The target is an archaeal NIF system FeS cluster assembly NifU C-terminal domain-containing protein.

Target sequence: MDDDILEQYRREAAAAMEVEAQRRIAESSDLELDERLRNTSLYEIEDLVPALLARLGQVRAALDGHGGGIAVTSSEQKEDGLHLVLDLTGACLSCGAAPGTLQGVKDDLENDDEIAKISFCASLLDTFDDLGREFILAHGQVDFV

Starting minibinder sequence: SRRARARREERFRMRVLLSYIRRFERAKRESGDPDEVIGAGYQLHLMFAFVEGEMARTRAAAQ

Modelled complex:
């Protein structure tokens, strides 16, 4: 693939992401609840899911756009912070569980000082096609449990 | 060797990106739903970001 052609695809893909991000801003991210949740300690929140979603960046659009979401399978407070195991809901053949989605969720959430580690349920590997599974296992900085 | 492994990894990253480019092109060509086309595009965007982030981390670790 010519580098010029790759750069054209990158720009077209970024434009698609911008369209989806603008739609999310117009529909839900104007809620003061997200701002409040981002500023509330995770140790003081009973339902972590809305607070985790509020902390996601662009990757949140990938979850919402596919009718998906996240679930917290386990939560453990250790000396270095919260260790969370996540599952993705709606991670089926219509595919909110692409390798970039999992990596983006981990990267965004581990930016929070209270979150020490994000891991994912190993069953999510069964939802990838073979190439995506091979790639995330070889190159992702994502753990499966 | 490091050079052979690096070349294999570069080809692998390209195969993954091409797979998502093909998904995006298929959606543009065959889908009657503009939201499906936009969705395929932003998945490709996330894959570009993933691949570029992986490359940057690999270079930093090697330095």
């Amino acid at each position: 693939m010519d580098d010029d052609i790759l750069e054209q695809y990158r720009r077209e893909a970024a434009a698609a992401m911008e369209v989806e991000a603008q739609r999310r801003i117009a529909e839900s991210s104007d809620l003061e609840l997200d701002e409040r949740l981002r500023n509330t300690s995770l140790y003081e929140i009973e339902d972590l899911v809305p607070a985790l979603l509020a902390r996601l960046g662009q990757v949140r659009a990938a979850l919402d756009g596919h009718g998906g979401g996240i679930a917290v399978t386990s939560s453990e407070q250790k000396e270095d912070g919260l260790h969370l195991v996540l599952d993705l809901t709606g991670a089926c053949l219509s595919c909110g569980a692409a390798p970039g989605t999992l990596q983006g969720v981990k990267d965004d959430l581990e930016n929070d000082d209270e979150i020490a580690k994000i891991s994912f349920c190993a069953s999510l590997l069964d939802t990838f096609d073979d190439l995506g599974r091979e790639f995330i296992l070889a190159h992702g900085q994502v753990d499966f449990v | 060797s490091r050079r052979a492994r690096a070349r294999r990894e570069e080809r692998f990253r390209m195969r993954v990106l091409l797979s998502y480019i093909r998904r995006f092109e298929r959606a543009k060509r065959e889908s009657g739903d503009p939201d499906e086309v936009i969705g395929a595009g932003y998945q490709l965007h996330l894959m570009f970001a993933f691949v570029e982030g992986e490359m940057a981390r690999t270079r930093a670790a090697a330095q």

All structures and binding effects described here are computed predictions, and none has been measured.

The first variant makes the change R13→I in helix 1 of the starting binder, and computed binding goes up. The arginine lies against target F135, whereas the isoleucine reaches both F135 and H139. A branched hydrocarbon probably suits these rings better than a long, charged side chain. This variant becomes the parent, the design on which further changes are made.

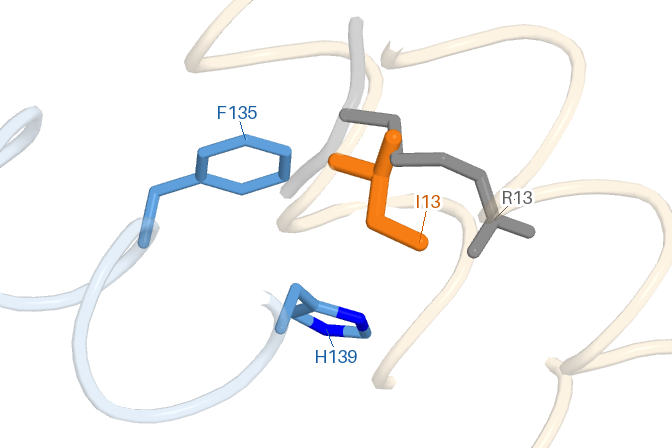
R13→I beside target F135 and H139, with the old side chain in gray, the new one in orange and target residues in blue. Each close-up shows one of several predicted models, with close polar atoms joined by dashes; the text follows the consensus of the predictions, so the two can differ.

With Y20→V, also in helix 1, computed binding goes down sharply. The parent's tyrosine rests on target A98 and P99, where a loop meets a helix. Valine loses both contacts and only grazes target A97, suggesting that it is too short to span the gap.

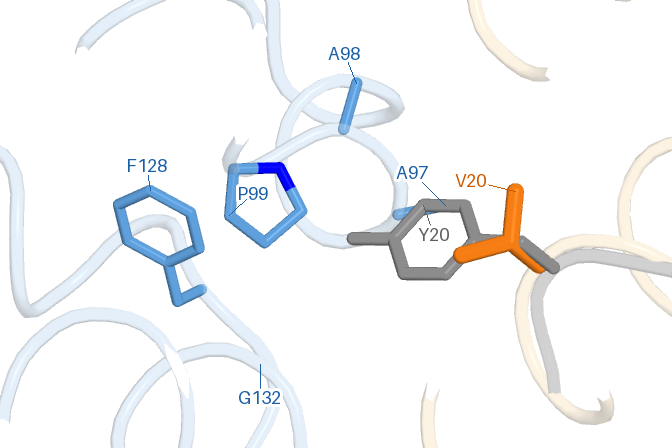
Y20→V with target A97, A98, P99, F128 and G132.

Y20→L has a strongly negative predicted effect. Leucine is longer than valine, yet it finds no stable contact with the target, and binder I13 also loses target F135. Hydrophobic character alone thus seems insufficient at position 20, where meeting target A98 and P99 may take the reach and flat face of an aromatic ring.

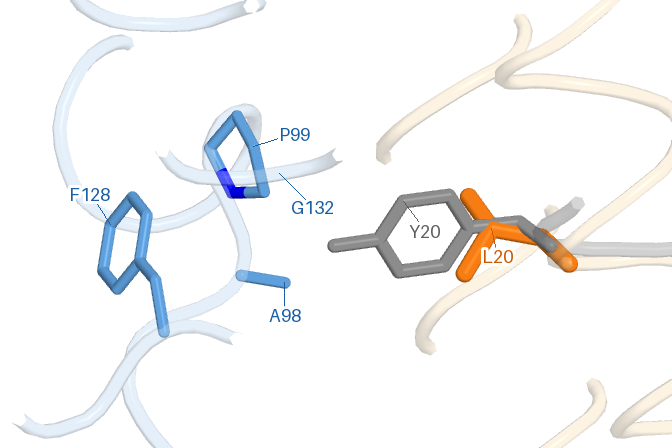
Y20→L with target A98, P99, F128 and G132.

D35→P, early in helix 2, leaves computed binding about level. The aspartate forms a salt bridge with target R23, while proline merely brushes target G65. The bridge may contribute little, or proline, often well tolerated near the start of a helix, may make up for its loss. The parent keeps D35.

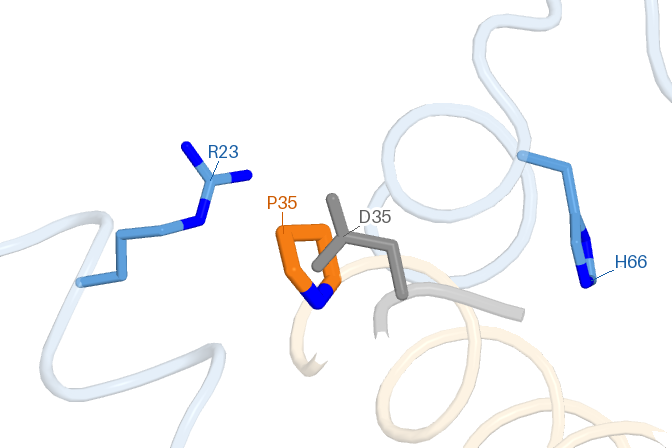
D35→P near target R23 and H66.

The predicted effect of F12→V is negative. From helix 1, the phenylalanine covers target L131, E134, F135 and H139, and valine holds none of these contacts. The likely cost is the loss of a broad nonpolar face that shields this helical stretch of the target from water.

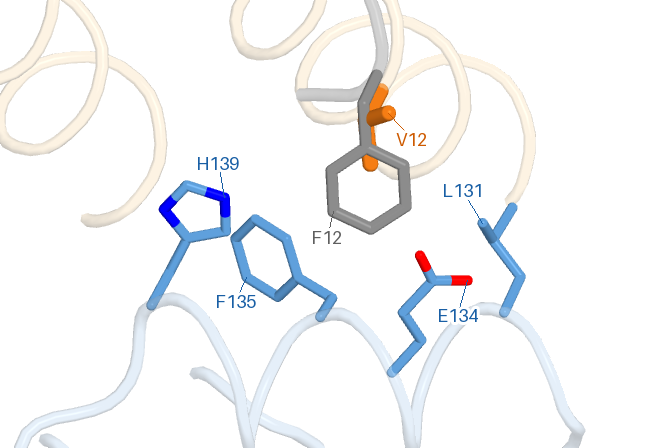
F12→V with target L131, E134, F135 and H139.

For F48→Q in helix 2, the predicted effect is neutral. Phenylalanine sits against target Y9 and R10, and glutamine retains only R10. The ring's contact with Y9 appears dispensable, perhaps because several other binder side chains also surround that tyrosine. The change is not carried forward.

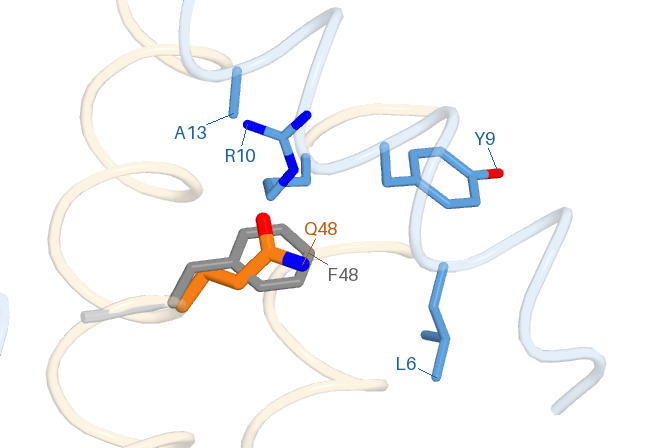
F48→Q with target L6, Y9, R10 and A13.

Computed binding is essentially unchanged by G41→A. Both residues make only glancing contact from helix 2 with target A13 and A16, so the added methyl group seems to bury little. Alanine generally favors a helix more than glycine does, but any such benefit may be offset nearby, where binder D35 loses its bridge to target R23 and binder I38 loses target V19. G41 stays.

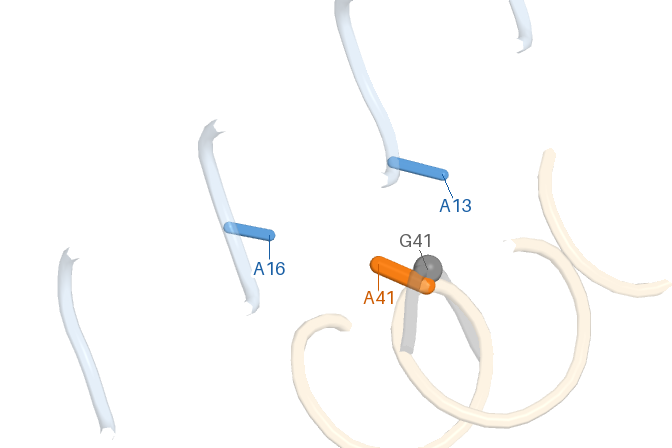
G41→A beside target A13 and A16.

With E52→D in helix 2, computed binding goes up. Both acids form a salt bridge with target R10, and no new contact appears, so the contacts do not explain the gain. One possibility is that the shorter aspartate gives up less freedom of motion in making the same ion pair. The parent now carries R13→I + E52→D.

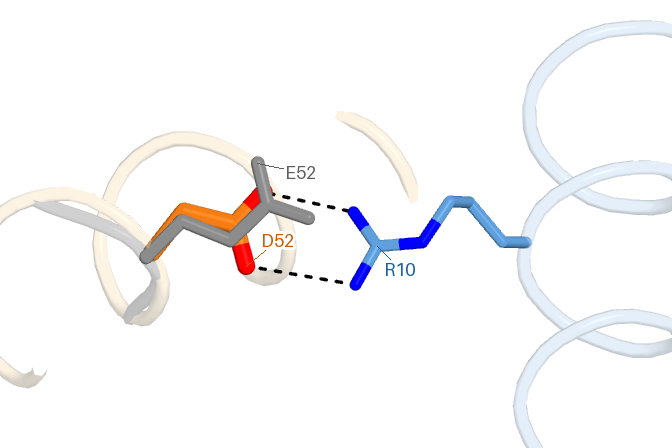
E52→D beside target R10.

H45→M has a negative predicted effect. In the middle of helix 2, histidine nestles against target A13, A14 and M17. Methionine keeps A13 and M17 but loses A14, and the neighboring binder residue L46 comes away from target M17. Although hydrogen bonds appear elsewhere, a flexible chain seems to fill this site less well than the compact ring.

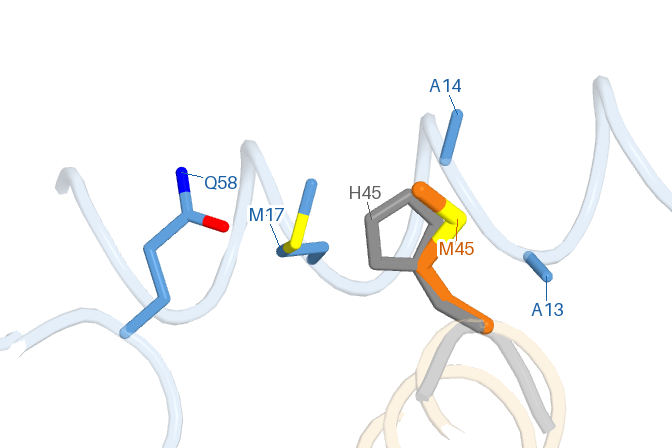
H45→M with target A13, A14, M17 and Q58.

The predicted effect of Y42→V, one turn earlier in helix 2, is positive. In the parent, tyrosine contacts target M17 and E20. Valine keeps M17 and exchanges the charged E20 for A61 and A62, while binder Y20 picks up contact with target A98. A small hydrophobic side chain plausibly fits better among the methionine and alanines than a bulky phenol does. V42 joins I13 and D52 in the parent.

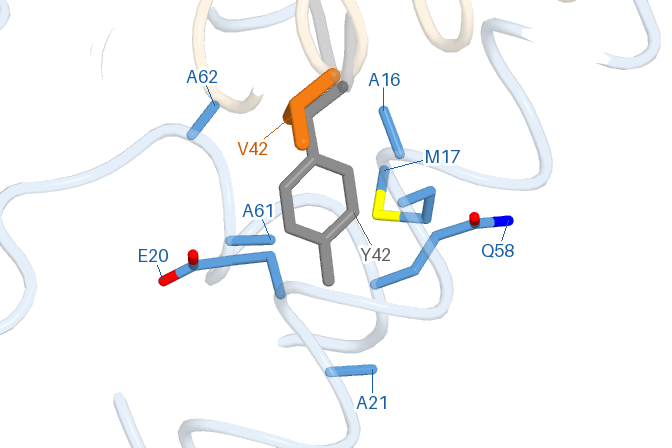
Y42→V among target A16, M17, E20, A21, Q58, A61 and A62.

Q43→V, at the adjacent position, makes little difference to computed binding. The glutamine's hydrogen bond to target T101 disappears, and valine only skims target C95, G96 and A98. That bond may be worth little overall, since both partners could instead bond to water. The parent retains Q43.

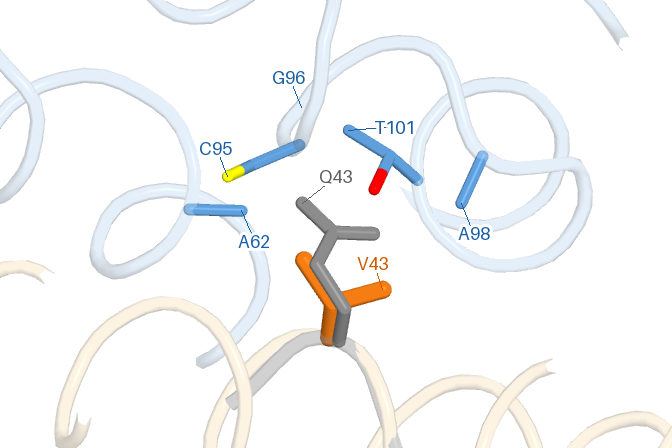
Q43→V with target A62, C95, G96, A98 and T101.

With F50→W in helix 2, computed binding goes down. Phenylalanine occupies a site lined by target P99, Q103, F135, I136, H139 and G140. Tryptophan touches all of these and adds G100, so lost contacts cannot account for the result. The larger ring may crowd the site.

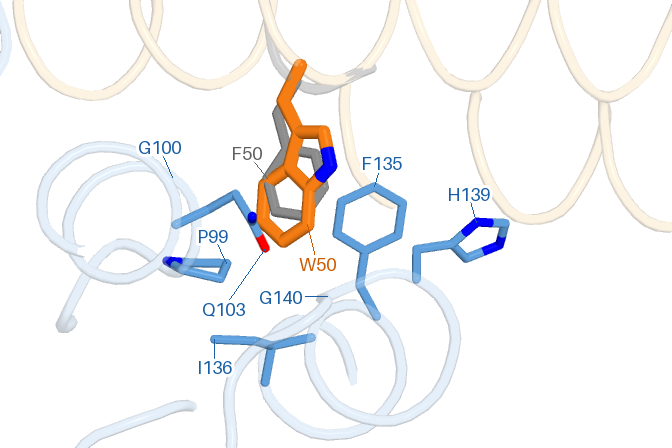
F50→W among target P99, G100, Q103, F135, I136, H139 and G140.

F50→A has a roughly neutral predicted effect. Of the phenylalanine's partners, alanine keeps only target F135, but binder E54 now reaches F135 as well, and binder R57 meets target Q141. These additions may compensate for the missing ring. Taken with the tryptophan variant, this suggests that the site tolerates spare room better than extra bulk. F50 remains in the parent.

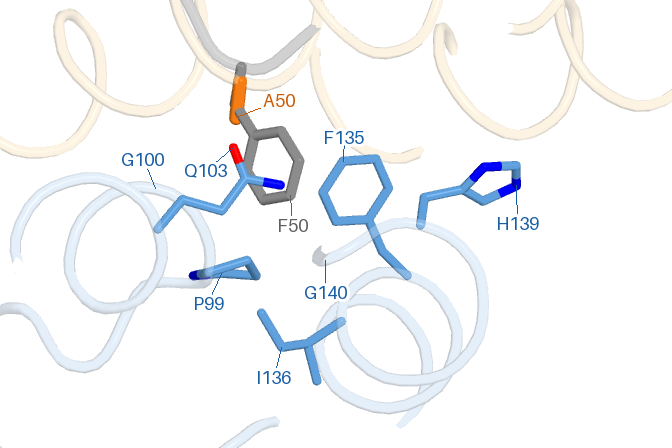
F50→A among target P99, G100, Q103, F135, I136, H139 and G140.

For V16→D in helix 1, the predicted effect is negative. Both side chains lie against target L131 and F135, but aspartate brings a negative charge onto this nonpolar patch and close to target E134. Binder F12 also loses its hold on target L131 and F135. Repulsion, the cost of stripping water from the acid and the disturbed packing probably outweigh the aspartate's new hydrogen bond to target H139.

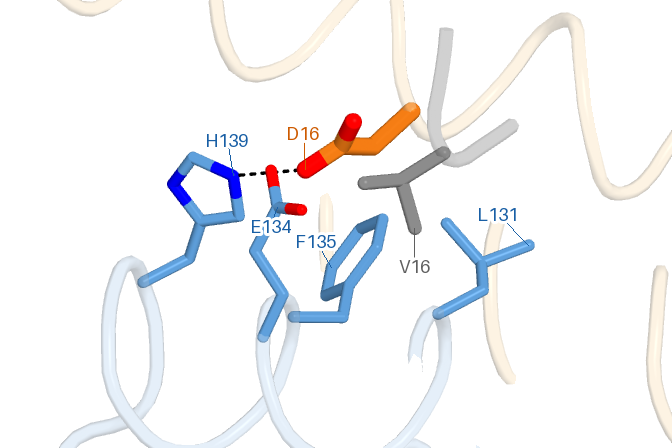
V16→D with target L131, E134, F135 and H139.

Computed binding holds steady with I38→Q in helix 2. Glutamine preserves the isoleucine's contacts with target A16 and V19 and adds a hydrogen bond to the backbone of A16. Its methylene groups and the new bond together seem to be an even trade for the more hydrophobic side chain. The change is not adopted.

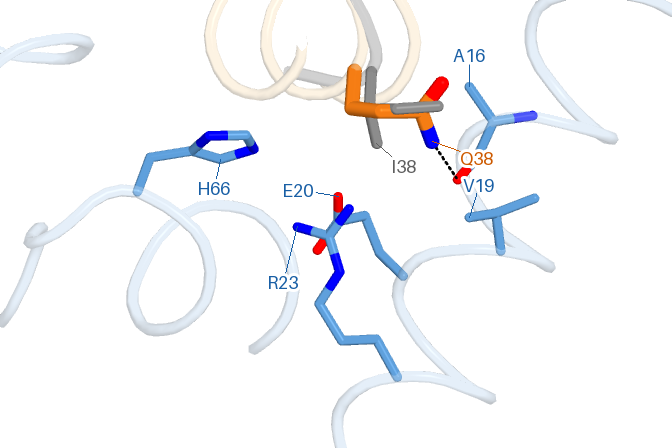
I38→Q with target A16, V19, E20, R23 and H66.

The predicted effect of E54→S, late in helix 2, is negligible. Glutamate rests against target H139 and forms a hydrogen bond with it. Serine gives up the bond but touches both H139 and F135, which suggests that neither the charge nor that bond is essential. The parent keeps E54.

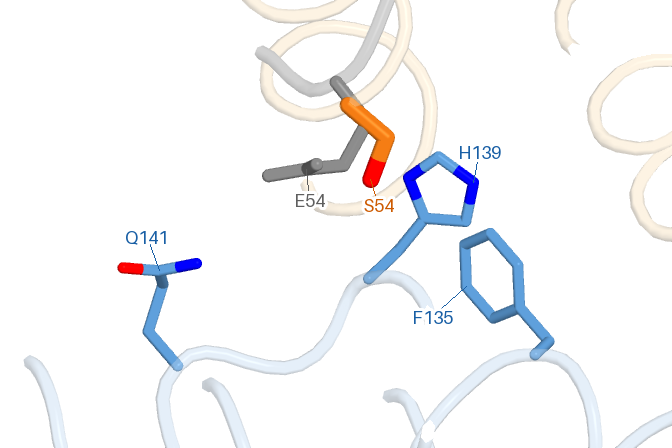
E54→S with target F135, H139 and Q141.

The best design in the series carries R13→I + Y42→V + E52→D, and relative to the starting binder its computed binding goes up by a large margin.

Final sequence: SRRARARREERFIMRVLLSYIRRFERAKRESGDPDEVIGAGVQLHLMFAFVDGEMARTRAAAQ

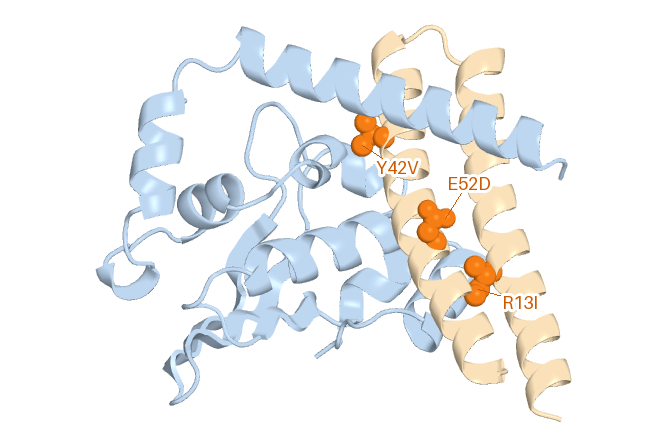
The whole final complex, with the target in pale blue, the binder in pale orange and the side chains that differ from the start as orange spheres.

Against this target, the predictions favor a hydrophobic face on binder helix 1. An aromatic ring at position 12, isoleucine at 13 and valine at 16 together cover the target patch around L131, F135 and H139, while tyrosine at 20 extends to target A98 and P99. On helix 2, they favor a small nonpolar residue at 42 against target M17, A61 and A62, histidine at 45 against target A13, A14 and M17, and aspartate over glutamate at 52 opposite target R10. Binder positions 35, 38, 41, 43, 48 and 54 each tolerate the one alternative tried, and position 50 accepts either phenylalanine or alanine. The changes to avoid, by these predictions, are smaller aliphatic side chains at 12 and above all at 20, an acid at 16 near target E134, methionine at 45 and the bulk of tryptophan at 50.